# A nanobody against the GOLD domain of endoplasmic reticulum vesicle protein 25

The target was the GOLD domain of endoplasmic reticulum vesicle protein 25 from Schizosaccharomyces pombe.

Target sequence: PFCLREYVGEKNLVIVNLKTTGNMGDGQTLSMMITDSSGNTHSSIQNVLGEKSVAFDVDASAMLDICFLNTLTPGAIESEHKKRSVKLEFTVGADADDYSSLQKANNLEPVEADIRR

Starting nanobody, numbered sequentially along the chain: EVQLVESGGGLVKPGGSLRLSCAASGFAFRYLNMAWFRQAPGKEREFVSAILHDGSTYYADSVKGRFTISRDNAKNSLYLQMNSLRAEDTAVYYCARARSSNEYFGESDFRYWGQGTLVTVSS

All structures and effects described here were computed, and none was confirmed by experiment.

## CDR1 and the CDR3 loop

The first variant combined Ala28→Ile, Leu32→Met and Arg99→Phe in the binder, and its predicted effect was negative. Originally, Ala28 had made a backbone hydrogen bond with target Ala94, Leu32 had rested against target Leu13 and Ala55, and the Arg99 backbone had paired with that of target Asp57. The variant could not be placed reliably on the target, and no single substitution could be blamed. The starting sequence remained the working design.

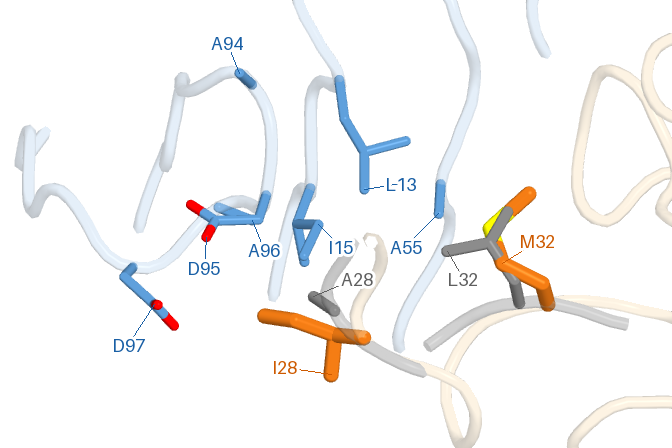
Ala28→Ile and Leu32→Met near target Leu13, Ile15, Ala55 and Ala96, with old side chains gray, new ones orange and target residues blue. Each close-up shows one of several predicted models, with close polar atoms joined by dashes; a bond that most other predictions lack is treated as absent in the text.

Gly26→Leu came out ahead in the prediction and was adopted. Glycine had only grazed target Ala94, and leucine found no lasting partner. Elsewhere, binder Val2 met target Asp95 and binder Phe27 met target Tyr99, while binder Leu32 left target Ala55. The benefit may therefore have come indirectly, from a shift in CDR1.

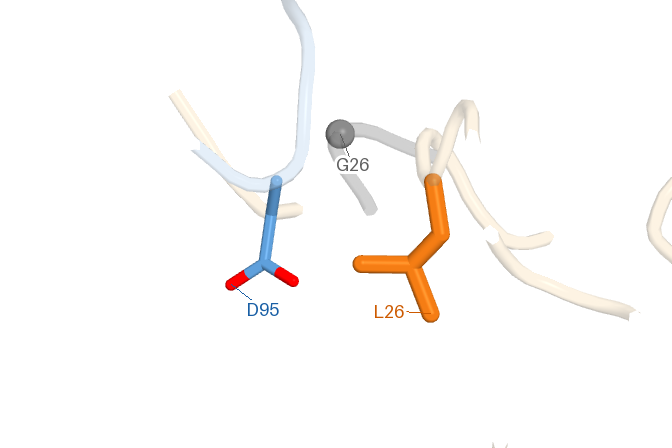
Gly26→Leu beside target Asp95.

Leu26→Gly, Ala28→Pro and Asn102→Met together brought a predicted gain, and all were carried forward. The restored glycine merely skimmed target Ala96. Where Ala28 had made only faint contact, proline settled against target Leu13, Ile15, Tyr99 and Leu102, a largely nonpolar patch that plausibly suited its rigid ring. In CDR3, Met102 reached target His42 and Ser43, whereas asparagine had lacked a consistent contact. This variant alone could not apportion the credit.

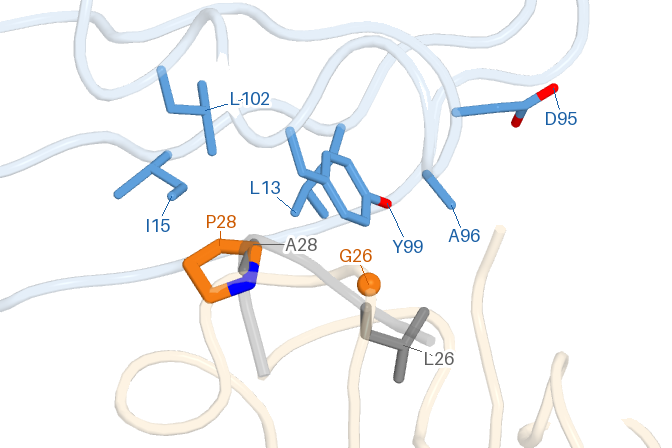
Ala28→Pro and Leu26→Gly with target Leu13, Ile15, Ala96, Tyr99 and Leu102.

The reversal Met102→Asn left the prediction essentially unchanged. Asparagine kept only a light touch on target His42, while binder Phe27 and Pro28 gained contacts around target Ala96. Methionine stayed in the working design, but its packing seemed dispensable, which pointed to the CDR1 substitutions as the source of the preceding gain.

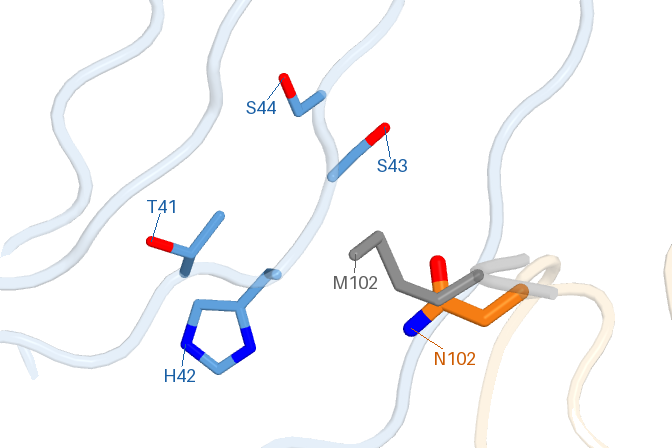
Met102→Asn beside target Thr41, His42, Ser43 and Ser44.

## The target strand from Lys52 to Asp57

Arg97→Lys in the binder caused a large predicted loss and was discarded. Arginine had formed a salt bridge with target Asp57, and with lysine the model found no dependable arrangement of the complex. Since both side chains are positive, charge alone was apparently insufficient. The site probably required arginine's longer reach or its flat guanidinium group, which can engage both oxygens of a carboxylate.

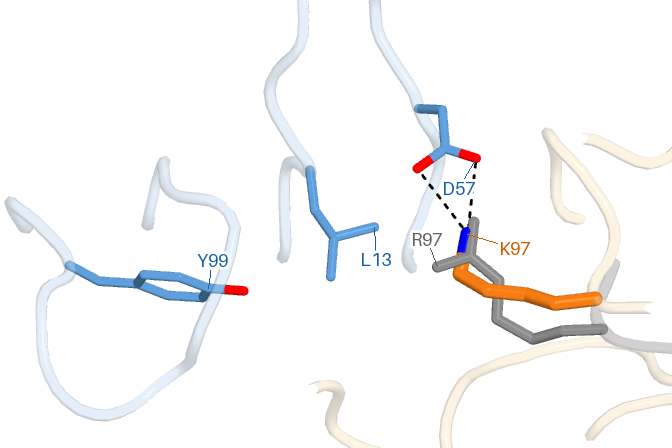
Arg97→Lys with target Leu13, Asp57 and Tyr99.

With His53→Asn in CDR2, the nanobody was expected to be a slightly stronger binder, and the substitution was kept. Both side chains hydrogen-bonded to the backbone of target Ser53. Binder Asp54 gained a salt bridge with target Lys52 and binder Met102 reached target Thr41, although binder Ser100 lost contact with target Phe56. The smaller amide may have preserved the hydrogen bond while letting its acidic neighbour approach the lysine.

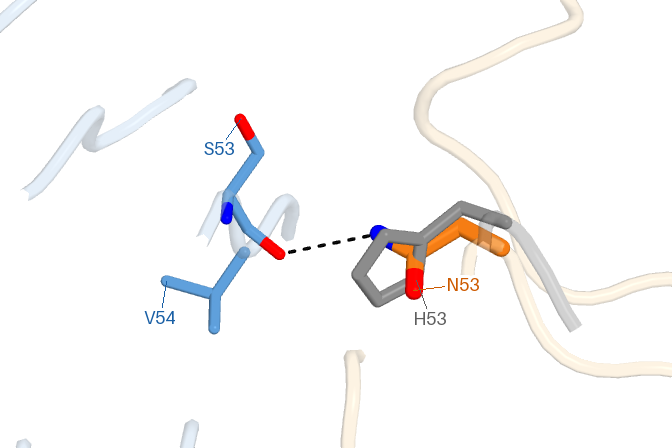
His53→Asn beside target Ser53 and Val54.

## Around target Asp95 and Tyr99

Phe27→Trp in CDR1 came out behind in the prediction, so phenylalanine stayed. It had held no stable contact in the working design, whereas tryptophan leaned on target Tyr99. Binder Gly26 also gained a backbone hydrogen bond with that tyrosine, and binder Val2 met target Asp97 and Asp98. However, binder Leu32 lost both target Leu13 and Ala55, suggesting that the larger ring bought peripheral contacts at the expense of more valuable hydrophobic packing.

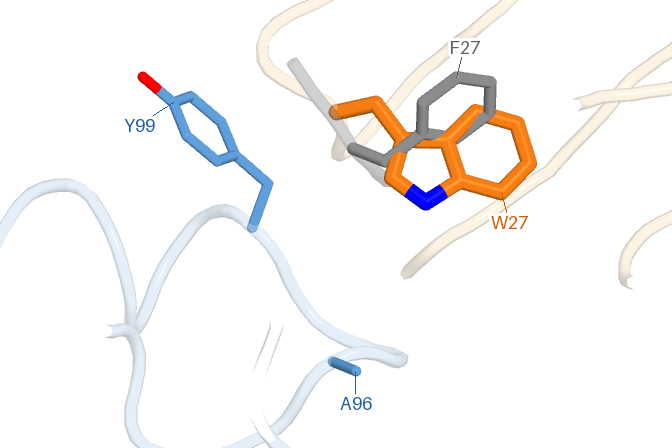
Phe27→Trp near target Ala96 and Tyr99.

The predicted effect of Arg111→Lys in CDR3 was slightly positive, and lysine entered the working design. It retained arginine's packing against target Asp57 and its salt bridges with target Asp57 and Asp59, and it added a bridge to target Asp95. A flexible cation suits such an acidic cluster, though so small a gain did not establish that the new bridge mattered.

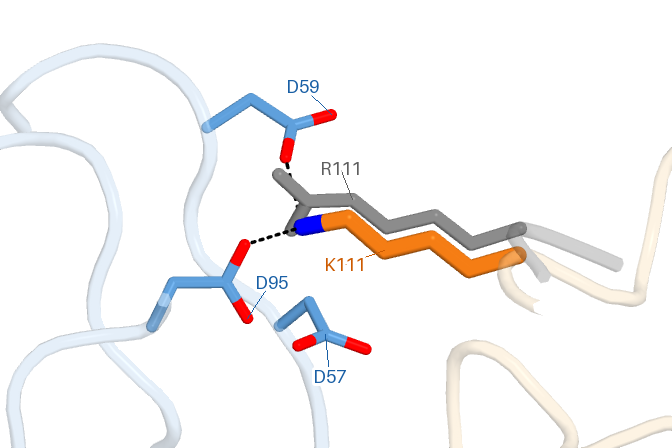
Arg111→Lys among target Asp57, Asp59 and Asp95.

## The surface around target Ala55

A variant carrying Leu32→Met, Leu52→Thr and Ser101→Thr gave a slight predicted gain and became the working design. Met32 lay against target Leu13 and Ala55 as leucine had, and binder position 52 had no regular partner before or after. Thr101 kept serine's contact with target Val54 and its backbone pairing with target Ala55, adding packing and further hydrogen bonding to that alanine. Binder Met102 lost a contact with target Ser44. Threonine's extra methyl group may have improved the fit, but its contribution was not isolated.

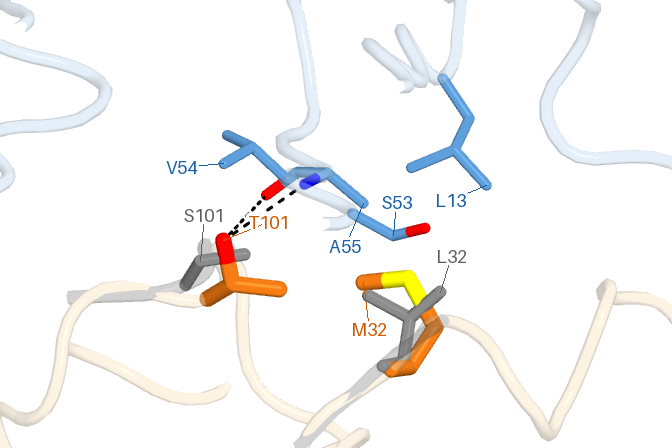
Ser101→Thr and Leu32→Met with target Leu13, Ser53, Val54 and Ala55.

## The flanks of the interface

Gly26→Tyr made no appreciable difference to the prediction and was not retained. Glycine had brushed the target loop from Asp95 to Asp97, and tyrosine made similarly glancing contact with target Asp97 and Tyr99. New contacts elsewhere, including binder Pro28 against target Leu102, brought no net benefit.

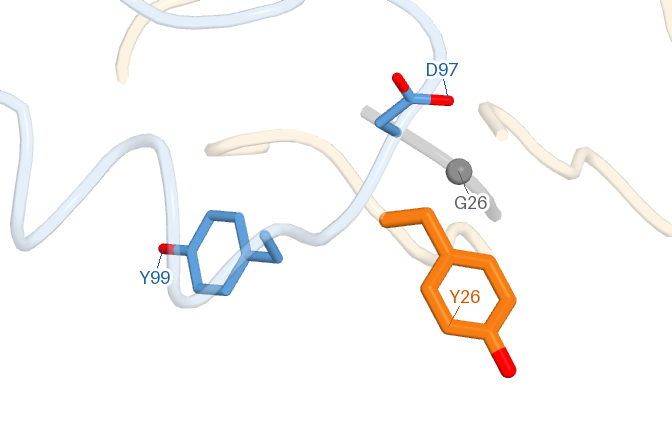
Gly26→Tyr near target Asp97 and Tyr99.

Gly26→Ile came out level with the working design, which kept its glycine. Isoleucine scarcely reached target Ala96, while binder Pro28 exchanged target Tyr99 for Ala96. Like leucine and tyrosine before it, this bulky side chain appeared to find no pocket to fill.

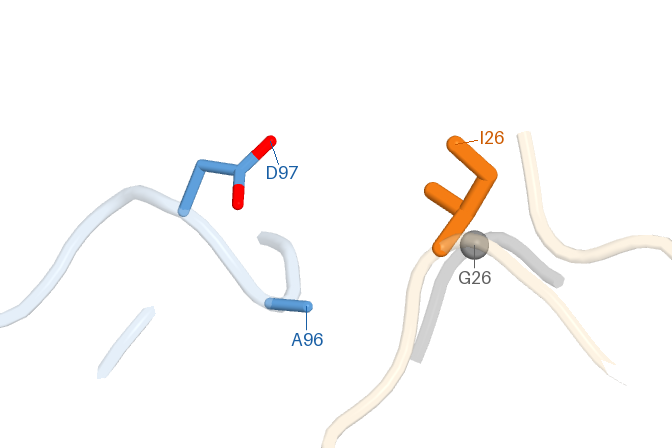
Gly26→Ile near target Ala96 and Asp97.

In CDR3, Ala98→Gly, Met102→Leu and Glu103→Pro had a neutral predicted effect and were set aside. Binder position 98 remained at the fringe of target Asp57, and position 103 had no persistent contact in either form. Leucine covered target His42 and Ser43 as methionine had, but missed Thr41. These positions seemed tolerant, although opposing effects could have cancelled.

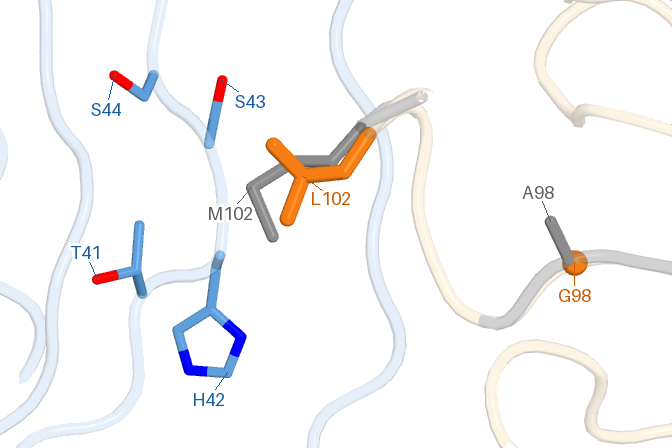
Met102→Leu and Ala98→Gly, shown with target Thr41, His42, Ser43 and Ser44.

By the model, Phe27→Tyr left the nanobody about as likely to bind, and phenylalanine was retained. Its marginal contact with target Asp97 disappeared in the variant, and the added hydroxyl found no steady partner on the target. Binder Tyr31 gained a hydrogen bond to target Asn17 while binder Pro28 lost target Tyr99, possibly an even trade.

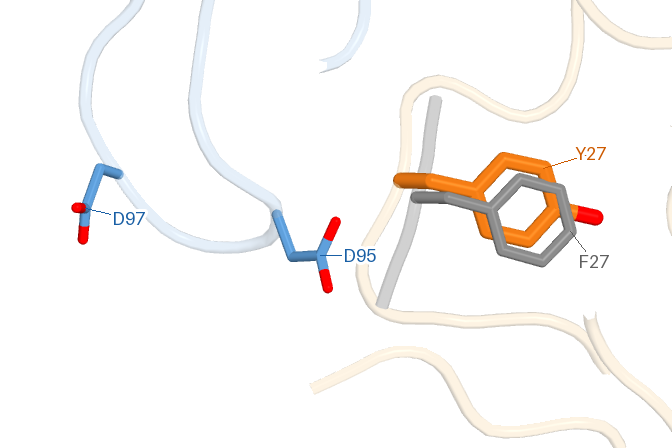
Phe27→Tyr near target Asp95 and Asp97.

## The face of the target's strands

Met32→Asn, Tyr104→Ile and Ser108→Glu together fell far behind in the prediction and were dropped. Met32 had covered target Leu13 and Ala55, whereas binder Tyr104 and Ser108 had made no sustained contact. The variant yielded no trustworthy binding geometry. A short polar amide facing nonpolar side chains was a plausible cause, but the other substitutions could also have disturbed the shape of CDR3.

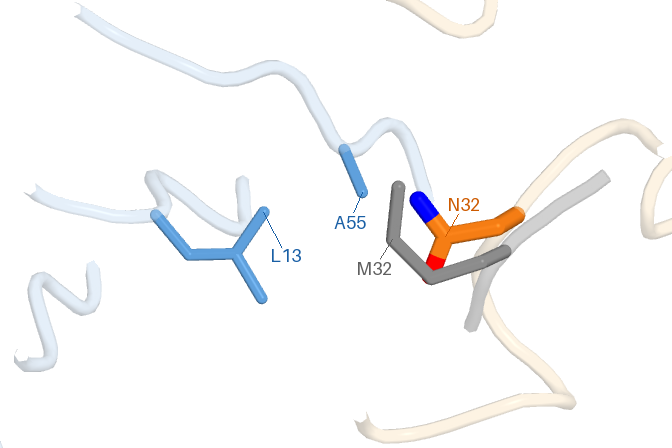
Met32→Asn beside target Leu13 and Ala55.

The combination of Thr101→Phe, Met102→Gln and Tyr112→His was expected to make a much weaker binder and was not adopted. Phe101 kept the backbone pairing with target Ala55 but lost threonine's other contacts there, lying across target Ile45, Lys52 and Val54. Gln102 gave up most of methionine's packing, and His112 lost the hydrogen bond that tyrosine had made to target Asp95. Binder Ser100 also left target Phe56, and new backbone bonds from CDR1 did not compensate. The phenyl ring may have been too large to sit closely against the strand, though the loss could not be assigned to it alone.

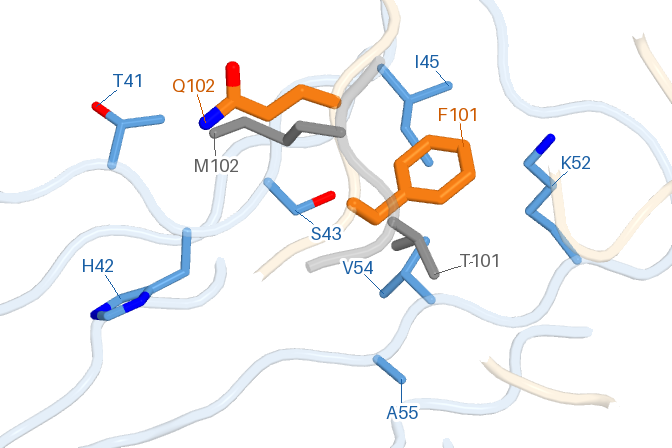
Thr101→Phe and Met102→Gln with target Thr41, Ile45, Lys52, Val54 and Ala55.

## Charge along CDR3

Met102→Arg produced neither a predicted gain nor a loss, and methionine stayed. Arginine lay along target Thr41, His42 and Ser43 in the same way and added a hydrogen bond to the Thr41 backbone. Together with the asparagine and leucine results, this suggested that the polar surface there discriminated little among side chains.

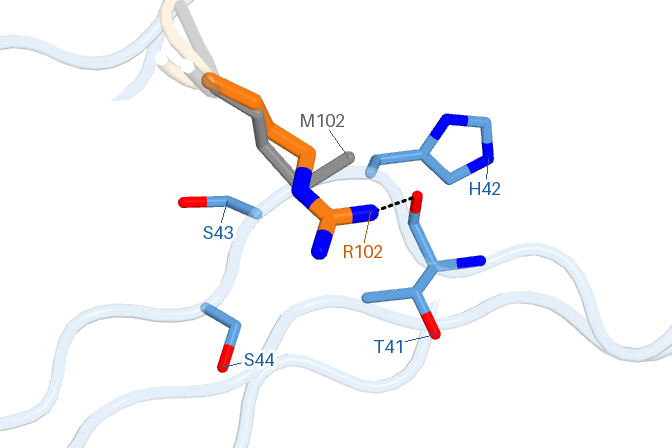
Met102→Arg beside target Thr41, His42, Ser43 and Ser44.

After Lys111→Ala the prediction was about the same, and the working design kept lysine. Alanine surrendered the salt bridges with target Asp57, Asp59 and Asp95, while binder Phe27 and Tyr31 gained contacts with target Tyr99 and Leu102, respectively. The bridges may have been worth little, as is common where water competes for charged groups, or the new packing may have offset their loss.

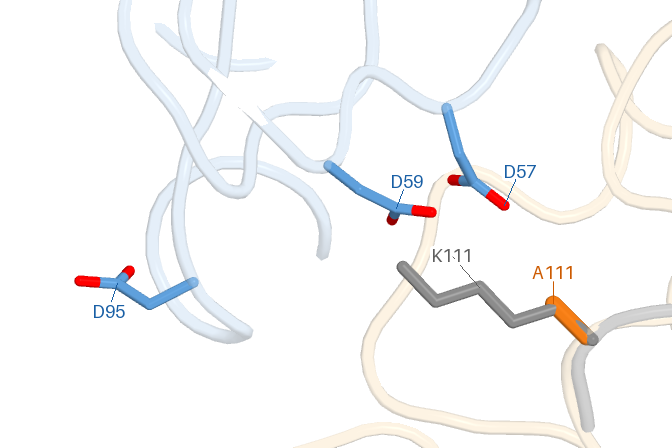
Lys111→Ala among target Asp57, Asp59 and Asp95.

## The interface as a whole

The best design overall carried Ala28→Pro, Leu32→Met, Leu52→Thr, His53→Asn, Ser101→Thr, Asn102→Met and Arg111→Lys. It came out far ahead of the starting nanobody in the prediction, and its interface was modelled with confidence.

Final sequence: EVQLVESGGGLVKPGGSLRLSCAASGFPFRYMNMAWFRQAPGKEREFVSAITNDGSTYYADSVKGRFTISRDNAKNSLYLQMNSLRAEDTAVYYCARARSTMEYFGESDFKYWGQGTLVTVSS

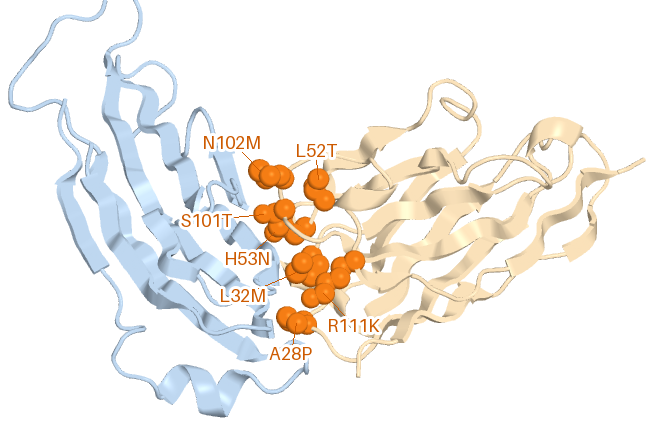
The whole final complex, with the target pale blue, the binder pale orange and side chains that differ from the start as orange spheres.

The predictions favored a binder that followed the target strand from Lys52 to Asp57 and covered the nonpolar surface beside it. The clearest requirement was arginine at binder position 97, paired with target Asp57. The backbones of binder Arg99 and Thr101 bonded to the strand, with a small side chain apparently preferred at 101. In CDR2, Asn53 supplied a compact hydrogen-bonding group and Asp54 a negative charge for target Lys52. In CDR1, Pro28, Tyr31 and leucine or methionine at 32 covered target Leu13, Ile15 and Ala55, although none of these binder positions was varied alone.

Binder positions 26, 102 and 111 accepted varied side chains, and extra contacts there were a poor guide to predicted gain. The predictions argued against lysine at 97 and tryptophan at 27. Less certainly, because the evidence came from combined substitutions, they also argued against a polar residue at 32, a bulky ring at 101, and the combination containing Ile28 and Phe99.